The target is a spore coat protein from a Syntrophomonadaceae bacterium.

Target sequence: MKKLTPAEMLQLRELIQMEANALAMARVTHHVIQDPEFKSLSDAGIKAMENRVREMQMFINDHDLIPRGVQ

Starting nanobody binder, numbered sequentially along its chain: QVQLVESGGGVVQTGDSLMLSCTVSGHILSIGFLGWFRQTPRKQREFVAAIVRASGAAIYGNSVKGRFTVSRDNAKNMVYLRMNSLKPEDTAVYFCAVARRFSREVFYEEGYNYWGQGTQVTVSS

Here is the predicted structure of the unmutated complex.
């Protein structure tokens, strides 16, 4: 596996934060969707986003020298 | 399984803007990330930008951050690269690429499963 540069790691942390923000908004929006087809798409999107955030976090935890929560 | 076609390349002057488009077709629901790479002769493909298909969150290569913007239109199955303040060193063949899932190699060509044929961008001084 190629090692990420500090700049690449910073961008990945920023991407995780943007994904987490989008997930929070998607969950709020999900509660007001009434159309069953749109609600099913919203649920699938939330699950995909949750999986992606988990994968990114696992990668950072396994290979990053700087743990989450520093500072 | 996934087909990618780039368009919008051409010859421009230093300081100009240009927008590239990529049409994505096939099994598009399996796509997690859409990216742009560029290549000059005798070099490996350089990461330019990537965008999460679902959320629109984006990351950029250091040489283009602040000048280039990646975006997508999921209704049209398009991904775009808007290139501002172009420089001669931006001259390259630009490739659209997609990945199904996050890869530890998201900044490298090995992280992407499907590729377009490329479109030439030439920036004159």

All structures and binding outcomes here are computed, and none has been measured in an experiment.

## Round 1: Two aromatic rings

The binder's Phe33 rests against target Met56, while its Tyr108 touches target Lys2 and hydrogen-bonds to target Glu8. Does the variant with p.Phe33Arg and p.Tyr108Asn hold on more tightly?

Seemingly not; its predicted grip loosens, and the starting design remains the baseline. No reliable bound structure emerges, but replacing both rings with polar groups may sacrifice useful packing.

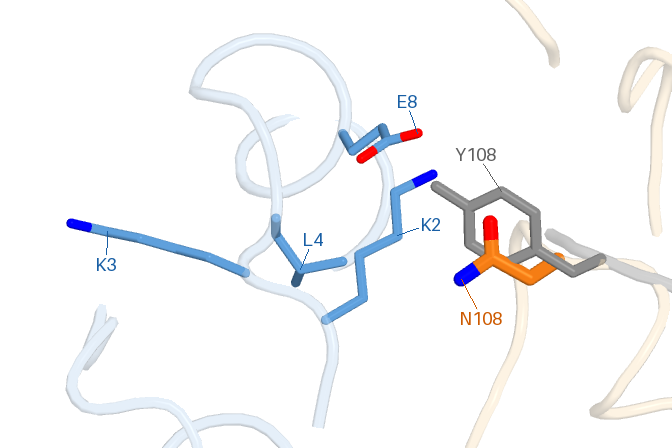
The binder's p.Tyr108Asn near target Lys2 and Glu8, with the old side chain gray, the new one orange and target residues blue. Here and below, any dashes link polar atoms that lie close in one sampled model; some don't hold up in repeat predictions, and the text doesn't count them.

## Round 2: Position 59

Ile59, in the binder's CDR2 loop, lies against target Gln11 and Leu15. What is the expected binding outcome of p.Ile59Val?

Probably diminished binding, so isoleucine stays. The variant's placement is uncertain. Valine is also branched and nonpolar but has one carbon fewer, which suggests that this site needs isoleucine's extra reach.

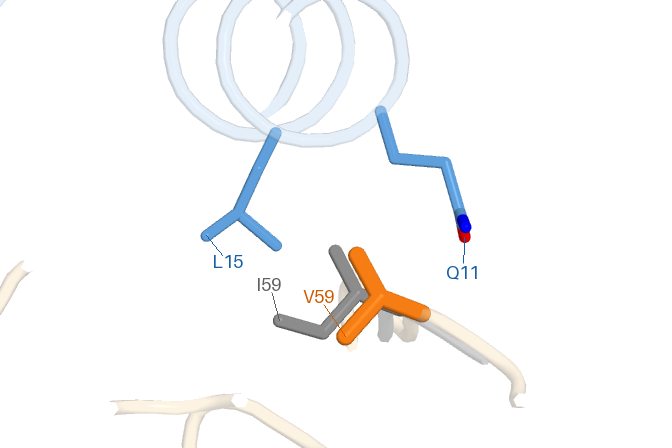
The binder's p.Ile59Val beside target Gln11 and Leu15.

## Round 3: Two phenylalanines

The binder's Phe102, in CDR3, sits among target Leu12, Glu55, Met56 and Phe59, sharing Met56 with binder Phe33. Do p.Phe33Gln and p.Phe102His make a better binder?

No, a worse one by prediction, and both are dropped. The new contacts are unresolved, though more polar side chains plausibly suit this largely oily patch poorly.

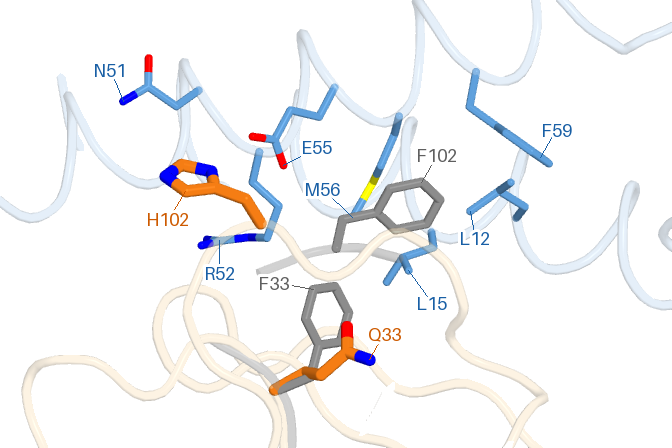
The binder's p.Phe33Gln and p.Phe102His, overlaid on the baseline pose near target Leu12, Met56 and Phe59.

## Round 4: Positions 54, 59 and 110

Binder Ala54 grazes target Arg52, binder Ile59 meets target Gln11 and Leu15, and binder Glu110 forms a salt bridge with target Lys2. How does a variant with p.Ala54Gly, p.Ile59Phe and p.Glu110Asn fare against the baseline?

It is predicted to fare worse and is set aside. Without a dependable structure, crowding by the ring, a looser loop and the missing charge all remain possible causes.

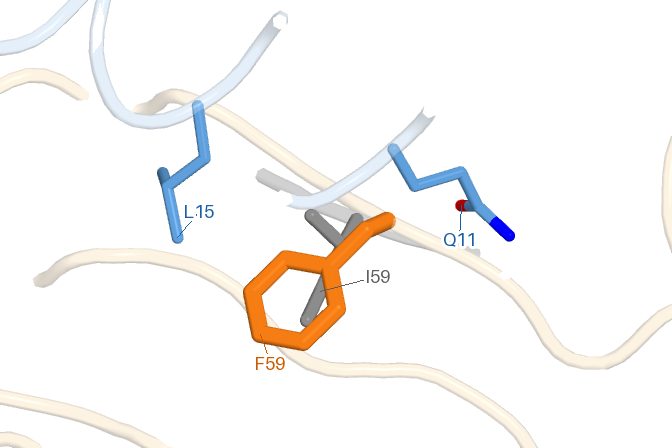
The binder's p.Ile59Phe beside target Gln11 and Leu15.

## Round 5: Positions 52, 55 and 107

Binder Val52 contacts target Leu15, Glu19 and Arg52, and binder Ser55 hydrogen-bonds to that glutamate. Binder Phe107 covers target Leu4 and Glu8. Do p.Val52Arg, p.Ser55Arg and p.Phe107Asn tighten the hold?

Seemingly not; the modelled grip loosens, and the baseline stands. No clear binding arrangement appears. Arginine can pair with glutamate, but two may be too bulky here, and losing the ring could also hurt.

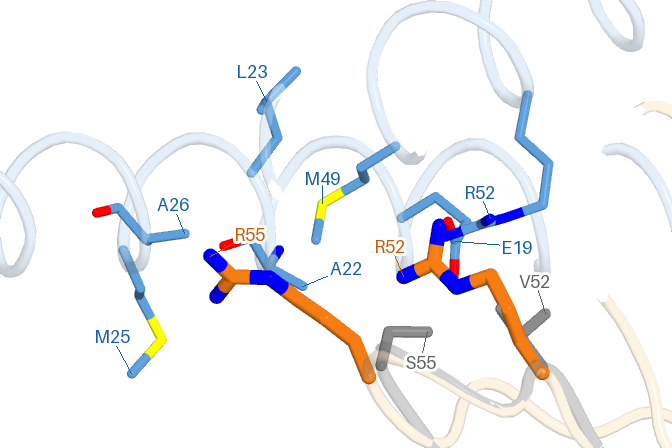
The binder's p.Val52Arg and p.Ser55Arg, overlaid on the baseline pose near target Glu19, Met49 and Arg52.

## Round 6: Positions 28 and 104

The binder's Ile28 has no lasting target contact, whereas its Arg104 leans on target Met1 and Phe59. What is the expected outcome of p.Ile28Thr with p.Arg104Leu?

Probably diminished binding, so neither is kept. Leucine looks a reasonable match for those nonpolar neighbours, but the variant cannot be placed reliably, and contacts offer no explanation.

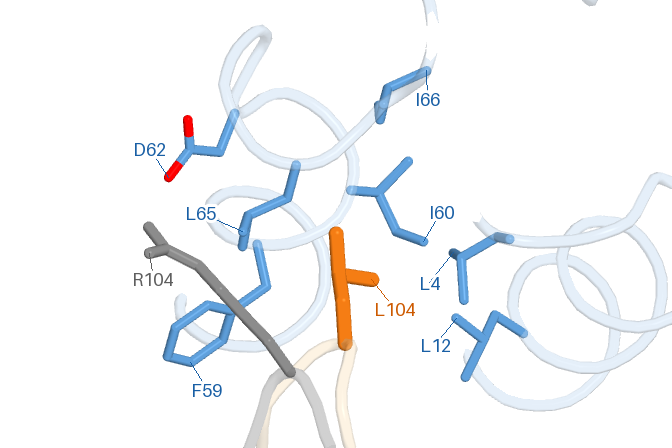
The binder's p.Arg104Leu near target Leu4, Leu12 and Phe59.

## Round 7: Two acidic side chains

Binder Phe33 still touches target Met56, and binder Tyr108 still engages target Lys2 and Glu8. Do p.Phe33Glu and p.Tyr108Asp improve the binder?

No, the prediction is for a worse one, and the baseline holds. The geometry is uncertain, but a charge beside methionine may be costly to bury, and aspartate could repel target Glu8.

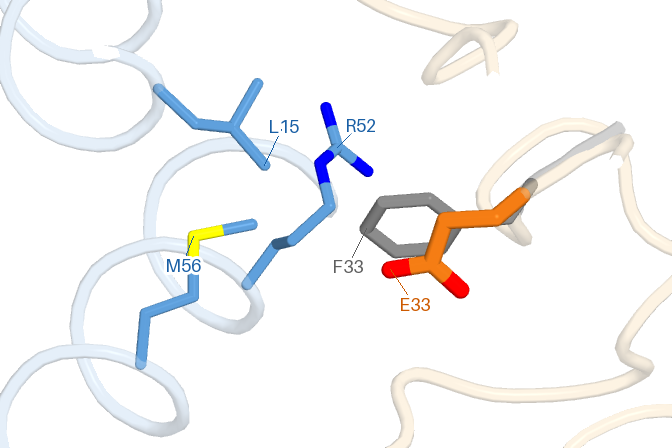
The binder's p.Phe33Glu, overlaid on the baseline pose near target Leu15, Arg52 and Met56.

## Round 8: Along CDR3

The binder's Arg104 meets target Met1 and Phe59, its Phe107 meets target Leu4 and Glu8, and its Tyr108 meets target Lys2 and Glu8. How does the combination of p.Arg104Met, p.Phe107Lys and p.Tyr108Trp fare?

It fares worse than the baseline in the prediction and is discarded. There is no trustworthy pose to inspect. Losing the Phe107 ring is a suspect, as in round 5, although neither round isolates it.

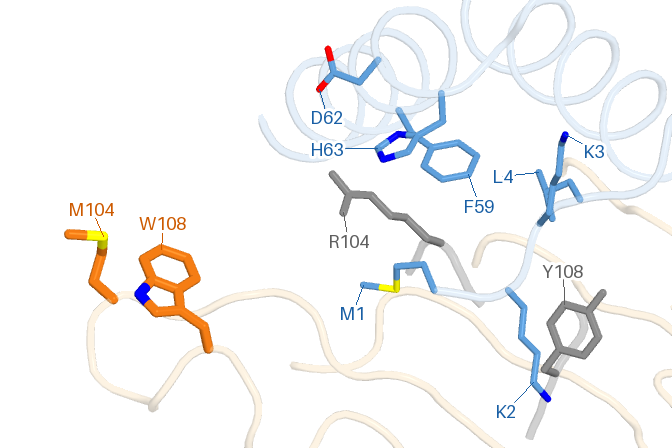
The binder's p.Arg104Met and p.Tyr108Trp, overlaid on the baseline pose near target Met1, Lys2 and Phe59.

## Round 9: Positions 33 and 57

The binder's small Ala57 sits against target Met18, and its Phe33 against target Met56. Does the variant with p.Phe33Leu and p.Ala57Trp hold on more tightly?

Seemingly not; its computed grip loosens, and it is not kept. Its contacts cannot be established, but tryptophan may simply be too large for a space that holds alanine's methyl group.

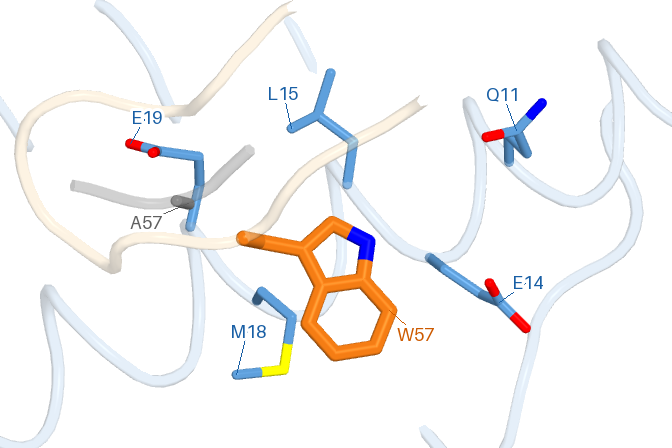
The binder's p.Ala57Trp near target Glu14, Leu15 and Met18.

## Round 10: Two arginines in CDR3

Binder Arg100 makes no persistent target contact, while binder Arg104 lies along target Met1 and Phe59. What is the expected outcome of p.Arg100Leu with p.Arg104Gly?

Probably improved binding, and both enter the baseline. Leu100 has no steady contact either, and Gly104 only brushes target Leu4 and Phe59. Binder Phe33 trades target Met56 for target Leu15, and binder Lys65 loses its salt bridge to target Glu14.

These contacts do not explain the gain. Less positive charge, or glycine's backbone freedom, might help the loop settle, but neither change is tested alone.

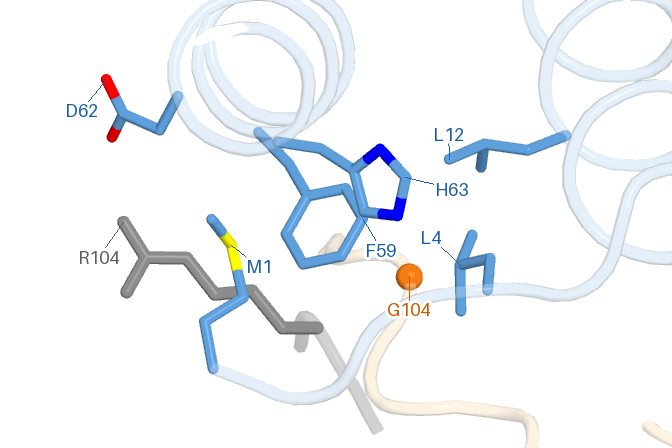
The binder's p.Arg104Gly near target Met1, Leu4 and Phe59.

## Round 11: Position 108

Binder Tyr108 rests on target Lys2 and hydrogen-bonds to target Glu8, neighbours of opposite charge. Does p.Tyr108Arg make a better binder?

Yes, it is predicted to, and it joins the baseline. Arg108 forms a salt bridge with target Glu8 and still lies against target Lys2, despite their like charges. Binder Phe107 also gains contact with target Gln11. The new pairing and packing plausibly outweigh the repulsion, and the asparagine, aspartate and tryptophan tried earlier could not supply such a bridge.

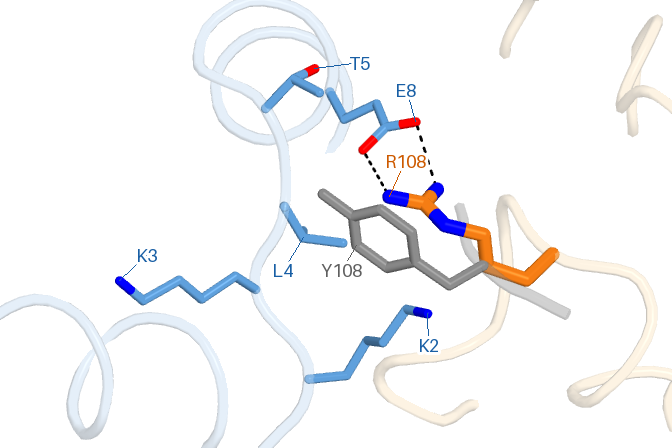
The binder's p.Tyr108Arg near target Lys2 and Glu8.

## Round 12: Positions 28, 32 and 59

The binder's Ile28 and Gly32, in CDR1, have no steady target partners, while its Ile59 touches target Gln11 and Leu15. How do p.Ile28Thr, p.Gly32Tyr and p.Ile59Val fare together?

They are predicted to fare far worse, leaving the baseline unchanged. Tyr32 reaches target Arg52 and Met56, and Val59 keeps isoleucine's partners, but binder Phe33 and Val52 both lose contact with target Arg52. The new ring may displace its neighbours. Valine is also suspect, given round 2, since touching the same residues need not mean fitting equally well.

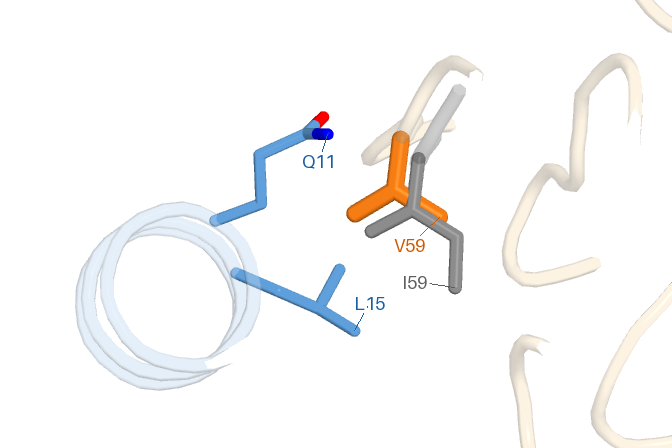
The binder's p.Ile59Val with target Gln11 and Leu15.

## Round 13: Branched residues in CDR2

In the baseline, binder Val52 touches target Glu19 and Arg52, and binder Ile59 touches target Gln11 and Leu15. Do p.Val52Thr and p.Ile59Val tighten the hold?

Seemingly not; the predicted grip loosens greatly, and the pair is rejected. Yet Thr52 contacts target Leu15 and hydrogen-bonds to target Glu19, Val59 retains both partners, and binder Ala57 gains target Leu15. These contacts leave the loss unexplained, though the recurring Val59 is a likely contributor.

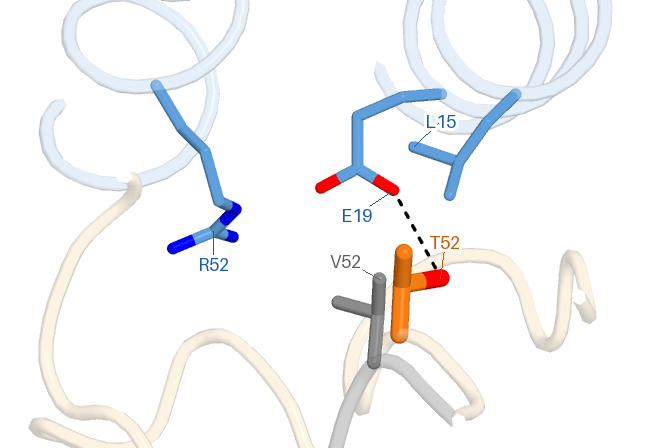
The binder's p.Val52Thr among target Leu15, Glu19 and Arg52.

## Round 14: Positions 59, 107 and 108

Binder Ile59 meets target Gln11 and Leu15, binder Phe107 spans target Leu4, Glu8 and Gln11, and binder Arg108 pairs with target Glu8 beside target Lys2. What is the expected outcome of p.Ile59Arg, p.Phe107Asn and p.Arg108Leu?

Probably greatly diminished binding, so none is retained. The prediction settles on no convincing complex. Removing two nonpolar contact residues and a salt bridge at once may undo the hold on this stretch of the target.

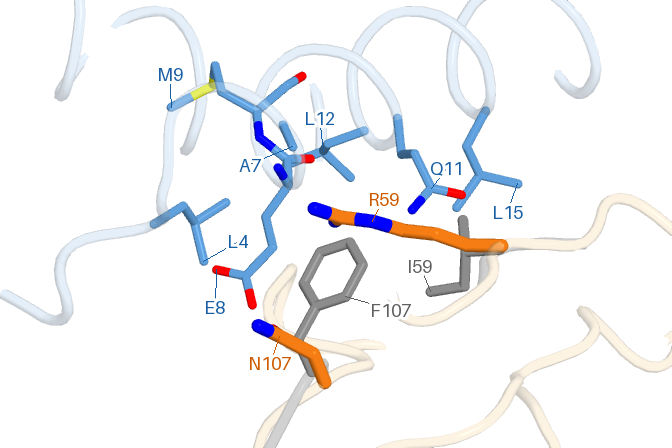
The binder's p.Ile59Arg and p.Phe107Asn, overlaid on the baseline pose near target Leu4, Glu8, Gln11 and Leu15.

## Round 15: Positions 32, 33 and 52

Binder Gly32 has no stable contact, binder Phe33 lies against target Leu15 and Arg52, and binder Val52 against target Glu19 and Arg52. Do p.Gly32Tyr, p.Phe33Leu and p.Val52Thr make a better binder?

Yes, by prediction they do, and all three enter the baseline. Tyr32 settles on target Arg52 and Met56, while Leu33 just skims target Leu15. Thr52 contacts target Leu15 and Glu19, hydrogen-bonding to the latter. Binder Ser55 adds packing against target Met18 and Glu19, plus a backbone hydrogen bond to that glutamate.

Each change has appeared in a losing variant, alongside Val59 or Trp57, which may have masked a benefit. The smaller Leu33 may also leave room for Tyr32, while threonine offers valine's shape with a hydroxyl suited to glutamate.

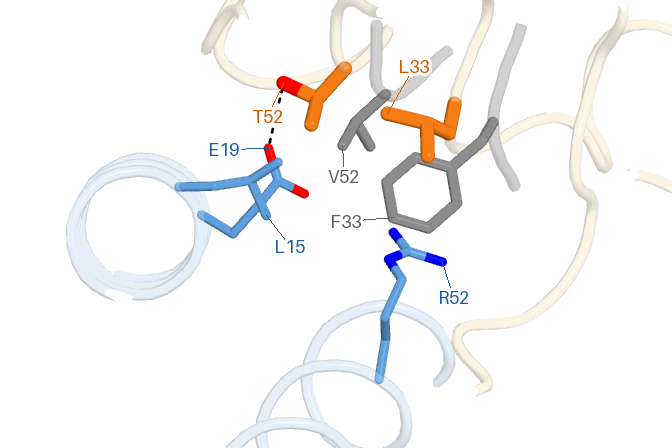
The binder's p.Val52Thr and p.Phe33Leu near target Leu15, Glu19 and Arg52.

## Round 16: Positions 32 and 58

Binder Tyr32 rests on target Arg52 and Met56, and binder Ala58 scarcely reaches target Gln11. How does the variant with p.Tyr32Trp and p.Ala58Thr fare?

It is predicted to fare better and becomes the baseline. Trp32 keeps tyrosine's partners and adds target Leu15, while Thr58 still only grazes target Gln11. The broader ring is the likelier explanation, although the two changes are not separated.

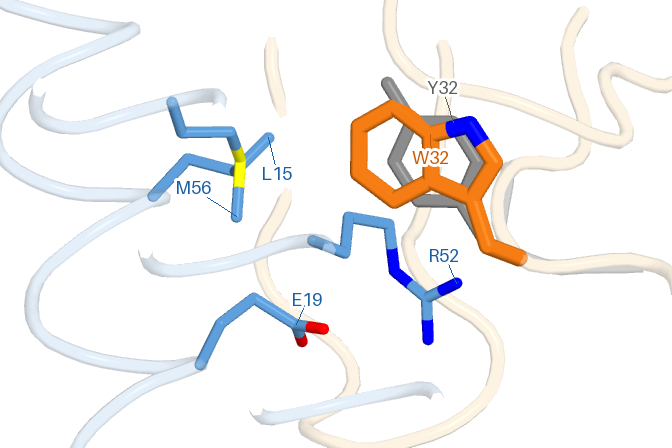
The binder's p.Tyr32Trp among target Leu15, Arg52 and Met56.

## What the predictions favor

The best design overall, predicted to bind far better than the start, is: QVQLVESGGGVVQTGDSLMLSCTVSGHILSIWLLGWFRQTPRKQREFVAAITRASGATIYGNSVKGRFTVSRDNAKNMVYLRMNSLKPEDTAVYFCAVALRFSGEVFREEGYNYWGQGTQVTVSS

It carries p.Gly32Trp, p.Phe33Leu, p.Val52Thr, p.Ala58Thr, p.Arg100Leu, p.Arg104Gly and p.Tyr108Arg, and its interface is modelled with confidence.

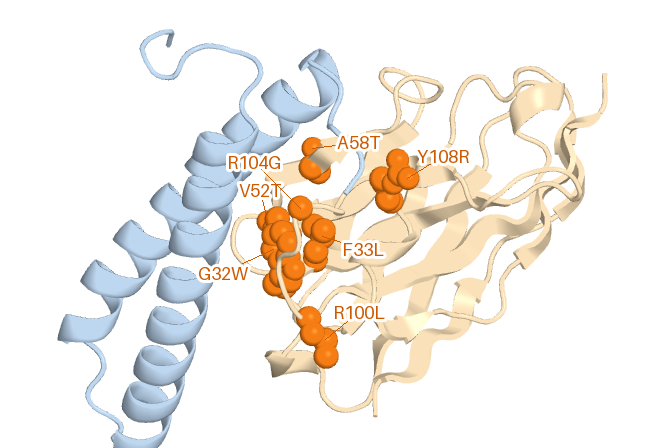
The whole final complex, with the target pale blue, the binder pale orange and side chains that differ from the start as orange spheres.

The predictions favor aromatic rings against the target's helices. Binder Trp32 covers target Leu15, Arg52 and Met56, binder Phe102 covers target Arg52, Glu55, Met56 and Phe59, and binder Phe107 covers target Glu8 and Gln11 along with the loop residue Leu4. Binder position 59 is best served by isoleucine against target Gln11 and Leu15, beside the backbone hydrogen bond from binder Tyr60 to that glutamine.

Around target Glu19, they favor compact side chains: binder Thr52 and Ser55 supply hydrogen bonds, while binder Ala54 and Ala57 fit against target Met49 and Met18, respectively. Arginine is preferred at binder position 108, although its salt bridge is not evident in the final model, where it lies against target Lys2. The binder's Leu100 and Gly104 are supported only as a pair.

The clearest thing to avoid is shortening binder Ile59 to valine. With less certainty, because the changes come in groups, the predictions also discourage bulky residues at binder positions 52, 55, 57 and 59, polar replacements at 33, 102 and 107, and an acid at 108.